# Designing a minibinder against Bud emergence protein 1

A tryptophan on a helix of yeast Bud emergence protein 1 is the landmark of this site, which also takes in neighbouring strands and a glycine-rich loop. Every structure and binding outcome here comes from computation, and none has been measured.

Target sequence: GPLGSLYAIVLYDFKAEKADELTTYVGENLFICAHHNCEWFIAKPIGRLGGPGLVPVGFVSIIDIATGYATGNDVIEDIKSVNLPTVQEWKSNIARYKASNISLGSVE

Starting binder, 75 residues: SKAKRAMAIFLNKYLMILANRRRKILKRKSKLEEKEPSKEDKKEIEELQKEAKEVGKKIIEVLLQLFVVYEELKQ

The two are predicted to dock like this:
Amino acid sequence: GPLGSLYAIVLYDFKAEKADELTTYVGENLFICAHHNCEWFIAKPIGRLGGPGLVPVGFVSIIDIATGYATGNDVIEDIKSVNLPTVQEWKSNIARYKASNISLGSVE
Amino acid sequence: SKAKRAMAIFLNKYLMILANRRRKILKRKSKLEEKEPSKEDKKEIEELQKEAKEVGKKIIEVLLQLFVVYEELKQ
Repeated sequence: GPLGSLYAIVLYDFKAEKADELTTYVGENLFICAHHNCEWFIAKPIGRLGGPGLVPVGFVSIIDIATGYATGNDVIEDIKSVNLPTVQEWKSNIARYKASNISLGSVE
Repeated sequence: SKAKRAMAIFLNKYLMILANRRRKILKRKSKLEEKEPSKEDKKEIEELQKEAKEVGKKIIEVLLQLFVVYEELKQ
């Protein structure tokens, strides 16, 4: 299916306790790439280095990019609105991307 | 490796540029939609929506590349 993403702002500092979690700080902007059981998001910080990782859904607010305000929706509504992939679907998309050999800046 | 770290830095900067561009496009579109749009405004709204969609596709591609690059850096 089509890929979508959400835009979020961090509400509370979150300190990663496992290797696949993302430490993130209040006020940071994140792209939300995928979800796990509507309990965790795979997120990537915008504006800093830092790998993607898991963040609890309750630690972020989904933002309407045009207004800069929270959507005010239930998280399930936001996930459905952009067809946000599950973690498993996102991993499948990464695998397909790798197999295609398409890469930004892969000029030799 | 040094080349992979340089790629991560480039992709992170590019991601920020794309995010800012998409935000500006959507903000302009929202402003035109605040009031009854003219015929010219409706055409501009359509063009902005198309451009936002194209930038969104590039953002997803950059995110996929960043996942691949960071995975490789862990090895």

The binder's first helix runs past target Leu49, Phe31 and Ile65, while its second meets that tryptophan, Trp90. The starting design serves as the current lead until a variant improves on it.

Trial 1. Ala8Gly and Tyr70Pro replace an alanine that grazes target Leu49 and a tyrosine resting on target Gly51 and Pro52. Under this variant, interaction is predicted to be strongly disfavoured. No reliable pose emerges. Glycine and proline both tend to destabilise helices, so either could be responsible.

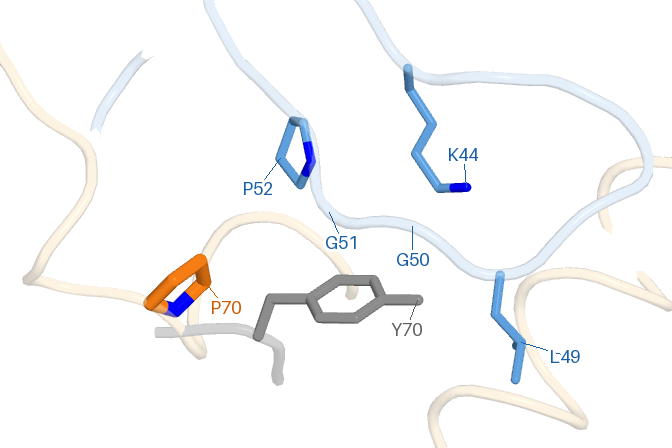
Tyr70Pro is overlaid on the earlier pose near target Gly51 and Pro52, with the old side chain gray, the new one orange and target residues blue. The close-ups each come from a single predicted structure, whose polar contacts are dashed; only those that persist from model to model count as bonds in the text.

Trial 2. Arg22Lys changes a residue skimming target Ser5, Phe31 and Ile65, and Leu63Met one seated against target Phe31, Cys33, Lys44 and Trp90. Predicted affinity after these mutations is reduced. Met63 keeps all four partners and Lys22 brushes target Tyr7, but binder Ala19 and Leu26 lose target Phe31 and Ile65 respectively. The first helix may sit less snugly.

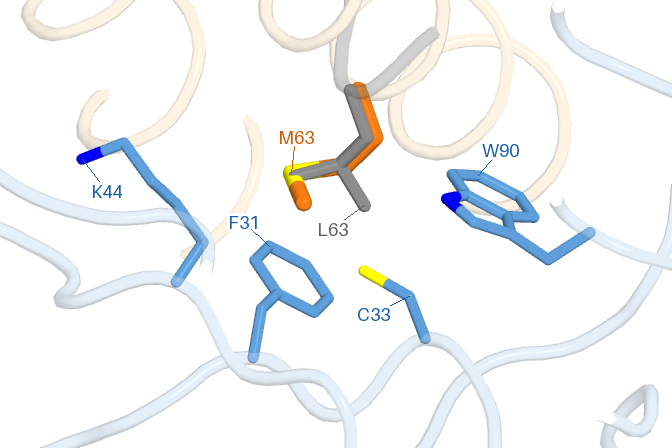
Leu63Met is shown among target Phe31, Cys33, Lys44 and Trp90.

Trial 3. Ile60His alters a contact with target Leu3, while Phe67Ile removes a ring lying against target Cys33, Ile42, Pro52, Trp90 and Ile94. As modelled, this binder falls far short of the current lead and finds no dependable placement. Isoleucine may fill the ring's hydrophobic space poorly, though the more polar histidine could also contribute.

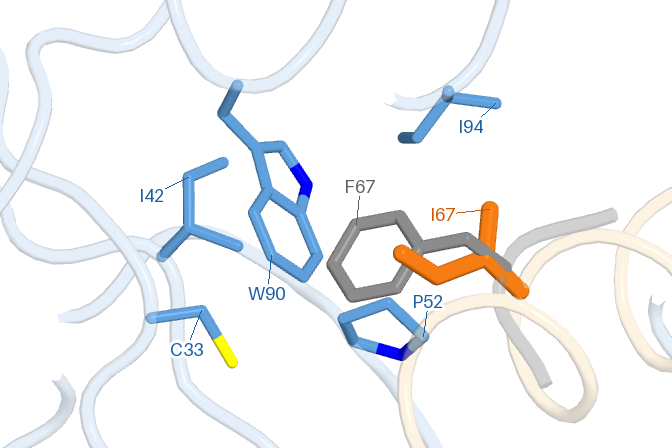
Phe67Ile is shown with target Cys33, Ile42, Pro52, Trp90 and Ile94.

Trial 4. Asn12Met replaces a residue that hydrogen-bonds to target Lys44 and touches Leu49, and Ile59Tyr one that leans on target Phe31. The computed effect on binding is a large reduction, with the pose left uncertain. Losing the hydrogen bond and crowding Phe31 are both plausible causes.

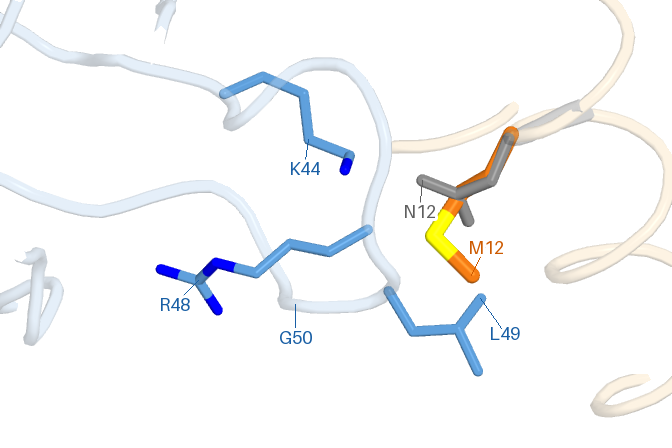
Asn12Met is overlaid on the earlier pose beside target Lys44 and Leu49.

Trial 5. Lys27Leu changes a lysine just reaching target Ala66, and Phe67Leu replaces the ring beside target Pro52 and Trp90. The prediction flags a large affinity loss, and no clear binding arrangement emerges. A second aliphatic replacement at position 67 suggests that hydrophobicity without the ring's shape is insufficient.

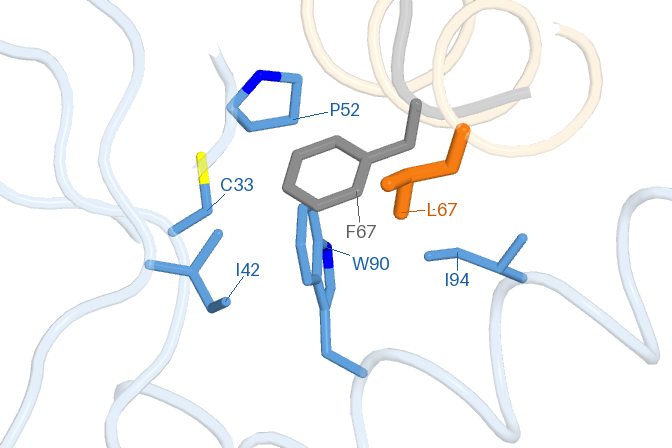
Phe67Leu is shown with target Pro52, Trp90 and Ile94.

Trial 6. Met16Val shortens a residue lying on target Gly47, and Leu64Met changes one against target Trp90, Asn93, Ile94 and Tyr97. Predicted affinity increases, and this variant becomes the current lead. Met64 keeps those partners, while Val16 only grazes target Ile46 and Gly47. Binder Leu66 gains target Lys44, although binder Leu26 and Phe67 shed contacts. Flexible methionine may fit the target helix better, but either mutation could explain the gain.

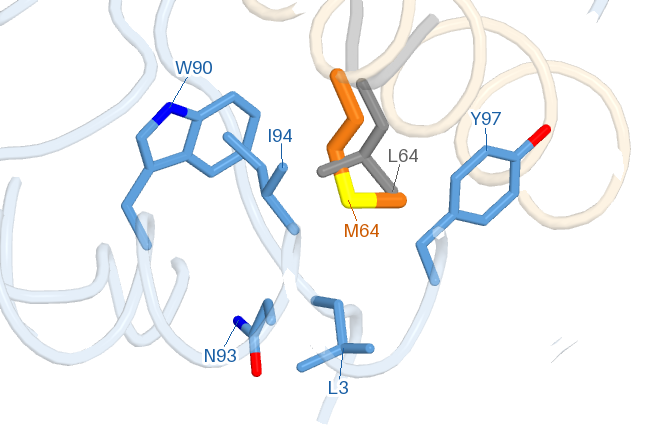
Leu64Met is shown with target Trp90, Asn93, Ile94 and Tyr97.

Trial 7. Phe67Leu and Tyr70Ala remove two rings, the first touching target Pro52, Trp90 and Ile94, the second covering target Gly50 to Pro52 and hydrogen-bonding to the Gly50 backbone. With both changes, interaction is expected to be heavily disfavoured. The binder cannot be placed reliably, probably because adjacent helical turns lose packing surface together.

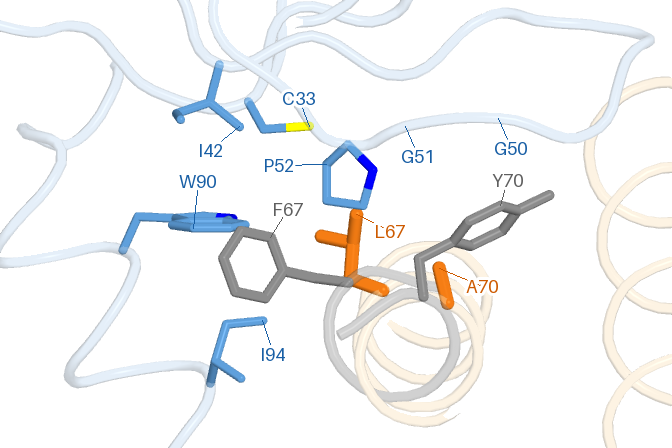
Phe67Leu and Tyr70Ala are shown with target Gly50, Gly51, Pro52 and Trp90.

Trial 8. Leu63Ile reshapes the residue against target Phe31, Cys33, Lys44 and Trp90, and Val68Lys changes one resting on target Lys98. Modelled affinity afterwards is greatly reduced. Ile63 loses Trp90, and Lys68 scarcely meets Lys98. Branching nearer the backbone may spoil the fit at 63, and the two lysines may repel.

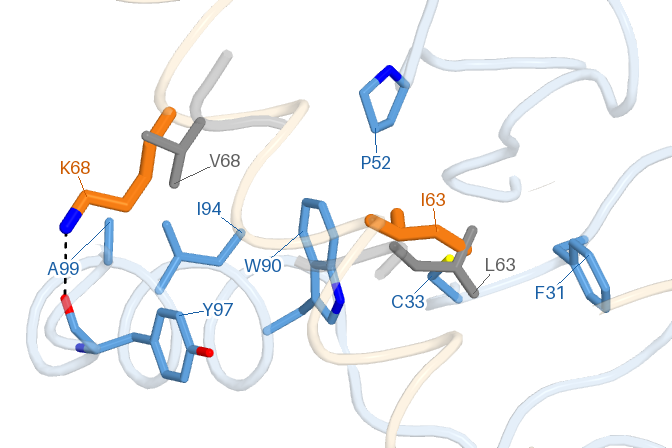
Leu63Ile and Val68Lys are shown with target Phe31, Cys33, Trp90 and Ile94.

Trial 9. Lys27Leu and Glu61Leu replace charged residues, one brushing target Ala66 and the other lying against target Tyr97. In the prediction this binder outperforms the current lead, and both mutations are kept. Leu27 still only brushes Ala66, and Leu61 has no steady partner. Binder Leu15 gains target Lys44 as binder Tyr70 loses target Pro52, which does not clearly explain the gain. The result does point to Phe67Leu as the likelier culprit in trial 5.

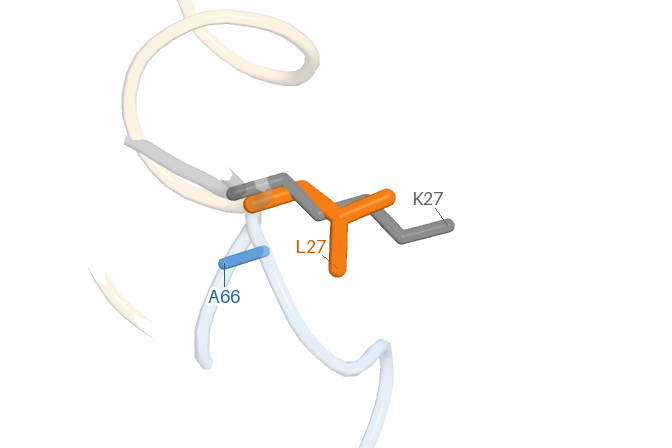
Lys27Leu is shown beside target Ala66.

Trial 10. Arg5Glu and Ser30Asn change first-helix residues that make no lasting target contact. The predicted effect on binding is an improvement, so both join the current lead. Glu5 remains out of contact, and Asn30 lightly touches target Ala66 and Thr67. These contacts are too faint to explain the result, though the altered charge may matter.

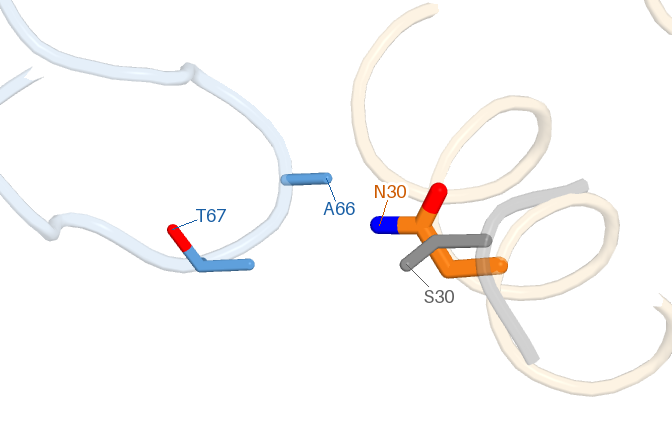
Ser30Asn is shown beside target Ala66 and Thr67.

Trial 11. Leu61Glu and Gln65Asn alter two residues that lie against target Tyr97 in the current lead, with Gln65 also hydrogen-bonding to it. The prediction flags little change in affinity, and neither is adopted. Both new residues touch Tyr97 and Asn65 retains the hydrogen bond, suggesting a tolerant patch.

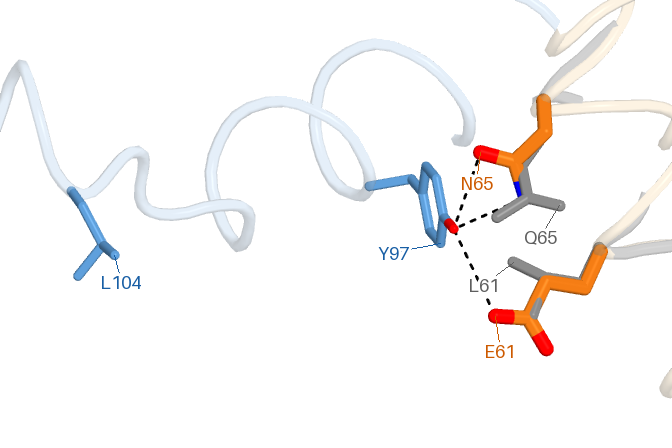
Gln65Asn and Leu61Glu are shown with target Tyr97 and Leu104.

Trial 12. Ile59Asp and Leu63Ile change two neighbours of target Phe31, the latter also touching target Cys33, Lys44 and Trp90. Computed affinity decreases sharply relative to the current lead. Asp59 hydrogen-bonds to target Tyr7, and Ile63 keeps Trp90 this time, but binder Ile63 and Leu15 lose Lys44, and binder Ala19 loses Phe31. A charge against an aromatic face may be costly, and isoleucine again seems an imperfect fit at 63.

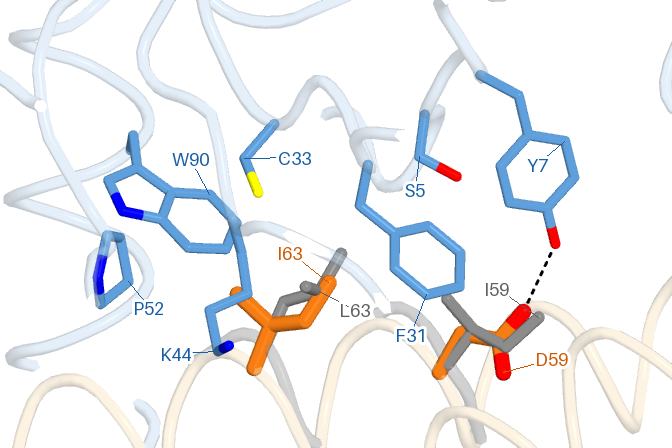
Leu63Ile and Ile59Asp are shown with target Tyr7, Phe31, Lys44 and Trp90.

Trial 13. Ala3Lys changes a residue with no steady target contact, and Asn12Asp the hydrogen-bond partner of target Lys44. Under this variant, interaction is predicted to be essentially unaffected, so the current lead stays. Asp12 forms a salt bridge with Lys44 and still touches target Leu49. The cost of stripping water from the charge may offset the new attraction.

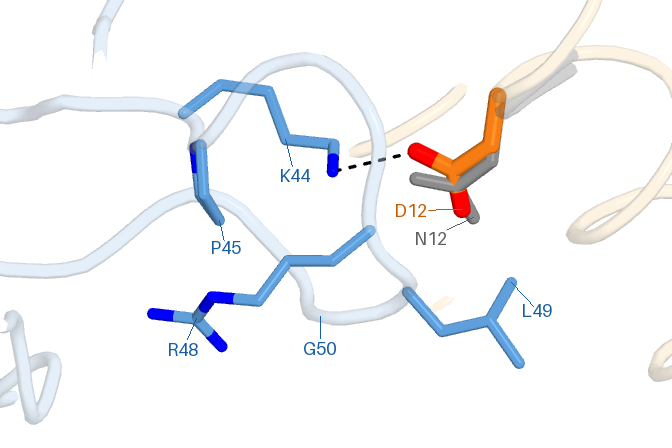
Asn12Asp is shown with target Lys44, Arg48 and Leu49.

Trial 14. Val68Ser changes the contact with target Lys98, and Tyr70Ile replaces the ring on target Gly50 and Gly51. Expected affinity after this pair is much lower. Ser68 hardly reaches Lys98, while Ile70 meets target Pro52 and gives up the hydrogen bond to the Gly50 backbone. Gains elsewhere, including binder Ile60 against target Trp90, apparently cannot compensate.

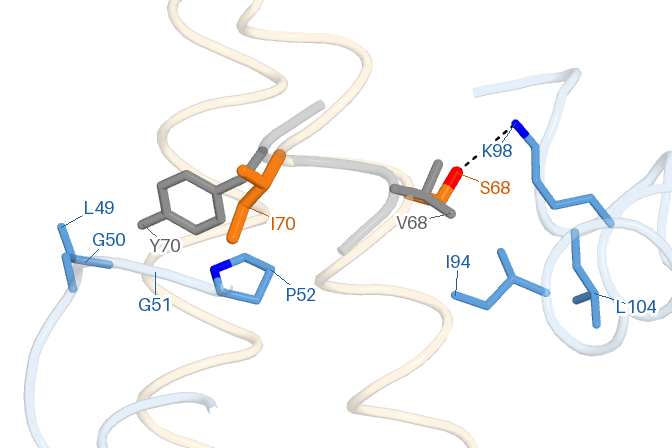
Tyr70Ile and Val68Ser are shown with target Gly50, Gly51, Pro52 and Lys98.

Trial 15. Ile9Phe enlarges a residue grazing target Leu49, and Leu15Trp one resting on target Phe31 and Lys44. As modelled, the binder performs like the current lead, which is retained. Phe9 settles against Leu49, Trp15 adds target Ile46, and binder Asn12 gains hydrogen bonds to the loop backbone. Losses may cancel these gains, since binder Tyr70 drops its hydrogen bond and binder Leu63 leaves Lys44.

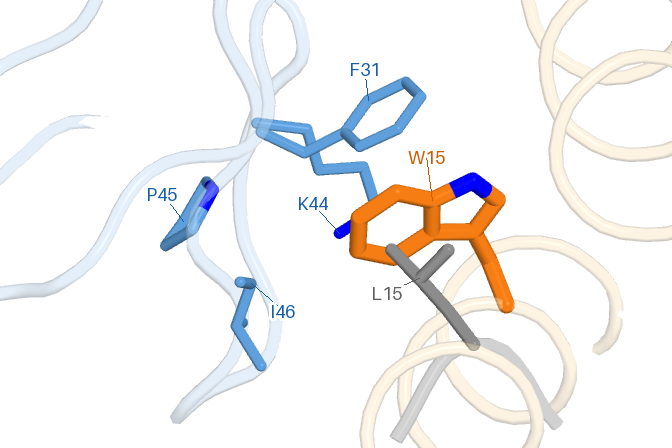
Leu15Trp is shown with target Phe31, Lys44, Pro45 and Ile46.

Trial 16. Tyr70Asp replaces the ring over target Gly50 and Gly51, and Glu72Arg changes a residue without a regular partner. Judged against the current lead, the predicted effect is a large reduction in binding. Asp70 hydrogen-bonds to the Gly51 backbone, and Arg72 reaches target Ala19 and Asp20. A hydrogen bond alone seems unable to replace the ring's broad contact, though Arg72 may share the blame.

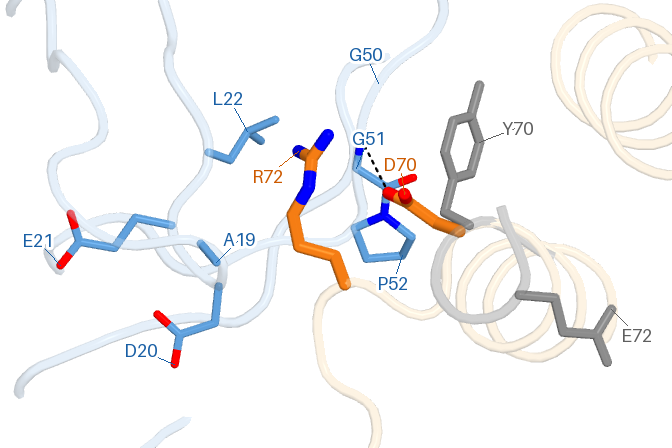
Glu72Arg and Tyr70Asp are shown near target Ala19, Asp20 and Gly51, with the old binder overlaid on the new pose.

Trial 17. Asn12Leu removes the polar group bonded to target Lys44, and Ala19Tyr enlarges a small binder residue against target Phe31. This variant's predicted affinity drops far below the current lead's. Leu12 touches target Arg48 and Leu49 but loses the hydrogen bond. Tyr19 hydrogen-bonds to target Tyr7 and meets target Phe31, Ile46 and Ile65, yet the pose shifts and binder Leu15 and Leu66 lose Lys44. The bulky ring may push the binder out of place.

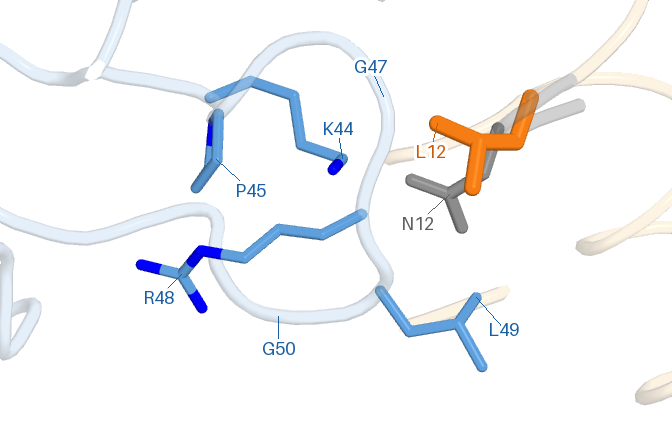
Asn12Leu is shown with target Lys44, Arg48 and Leu49.

The best design comes from trial 10 and is predicted to bind far better than the start, with a confidently modelled interface. It carries Arg5Glu, Met16Val, Lys27Leu, Ser30Asn, Glu61Leu and Leu64Met.

Final sequence: SKAKEAMAIFLNKYLVILANRRRKILLRKNKLEEKEPSKEDKKEIEELQKEAKEVGKKIILVLMQLFVVYEELKQ

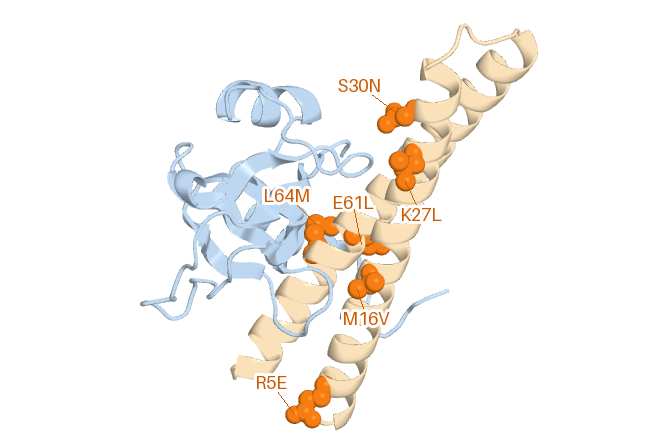
The final complex shows the target in pale blue and the binder in pale orange, with side chains that differ from the start as orange spheres.

The predictions favour a hydrophobic second helix across target Phe31, Trp90 and Ile94, with leucine at binder position 63, methionine at 64 and phenylalanine at 67. They also favour tyrosine at 70 over the glycine-rich loop, and compact nonpolar residues at 59 and 68. On the first helix, position 12 suits asparagine or aspartate as a partner for target Lys44, and 19 appears best kept small. Binder positions 9, 15, 61 and 65 allow some variation.

Because mutations come in pairs, these individual preferences remain inferences. The predictions argue against helix-breaking residues, removing the rings at 67 and 70, isoleucine at 63, an acid at 59 facing target Phe31, and a positive charge facing target Lys98.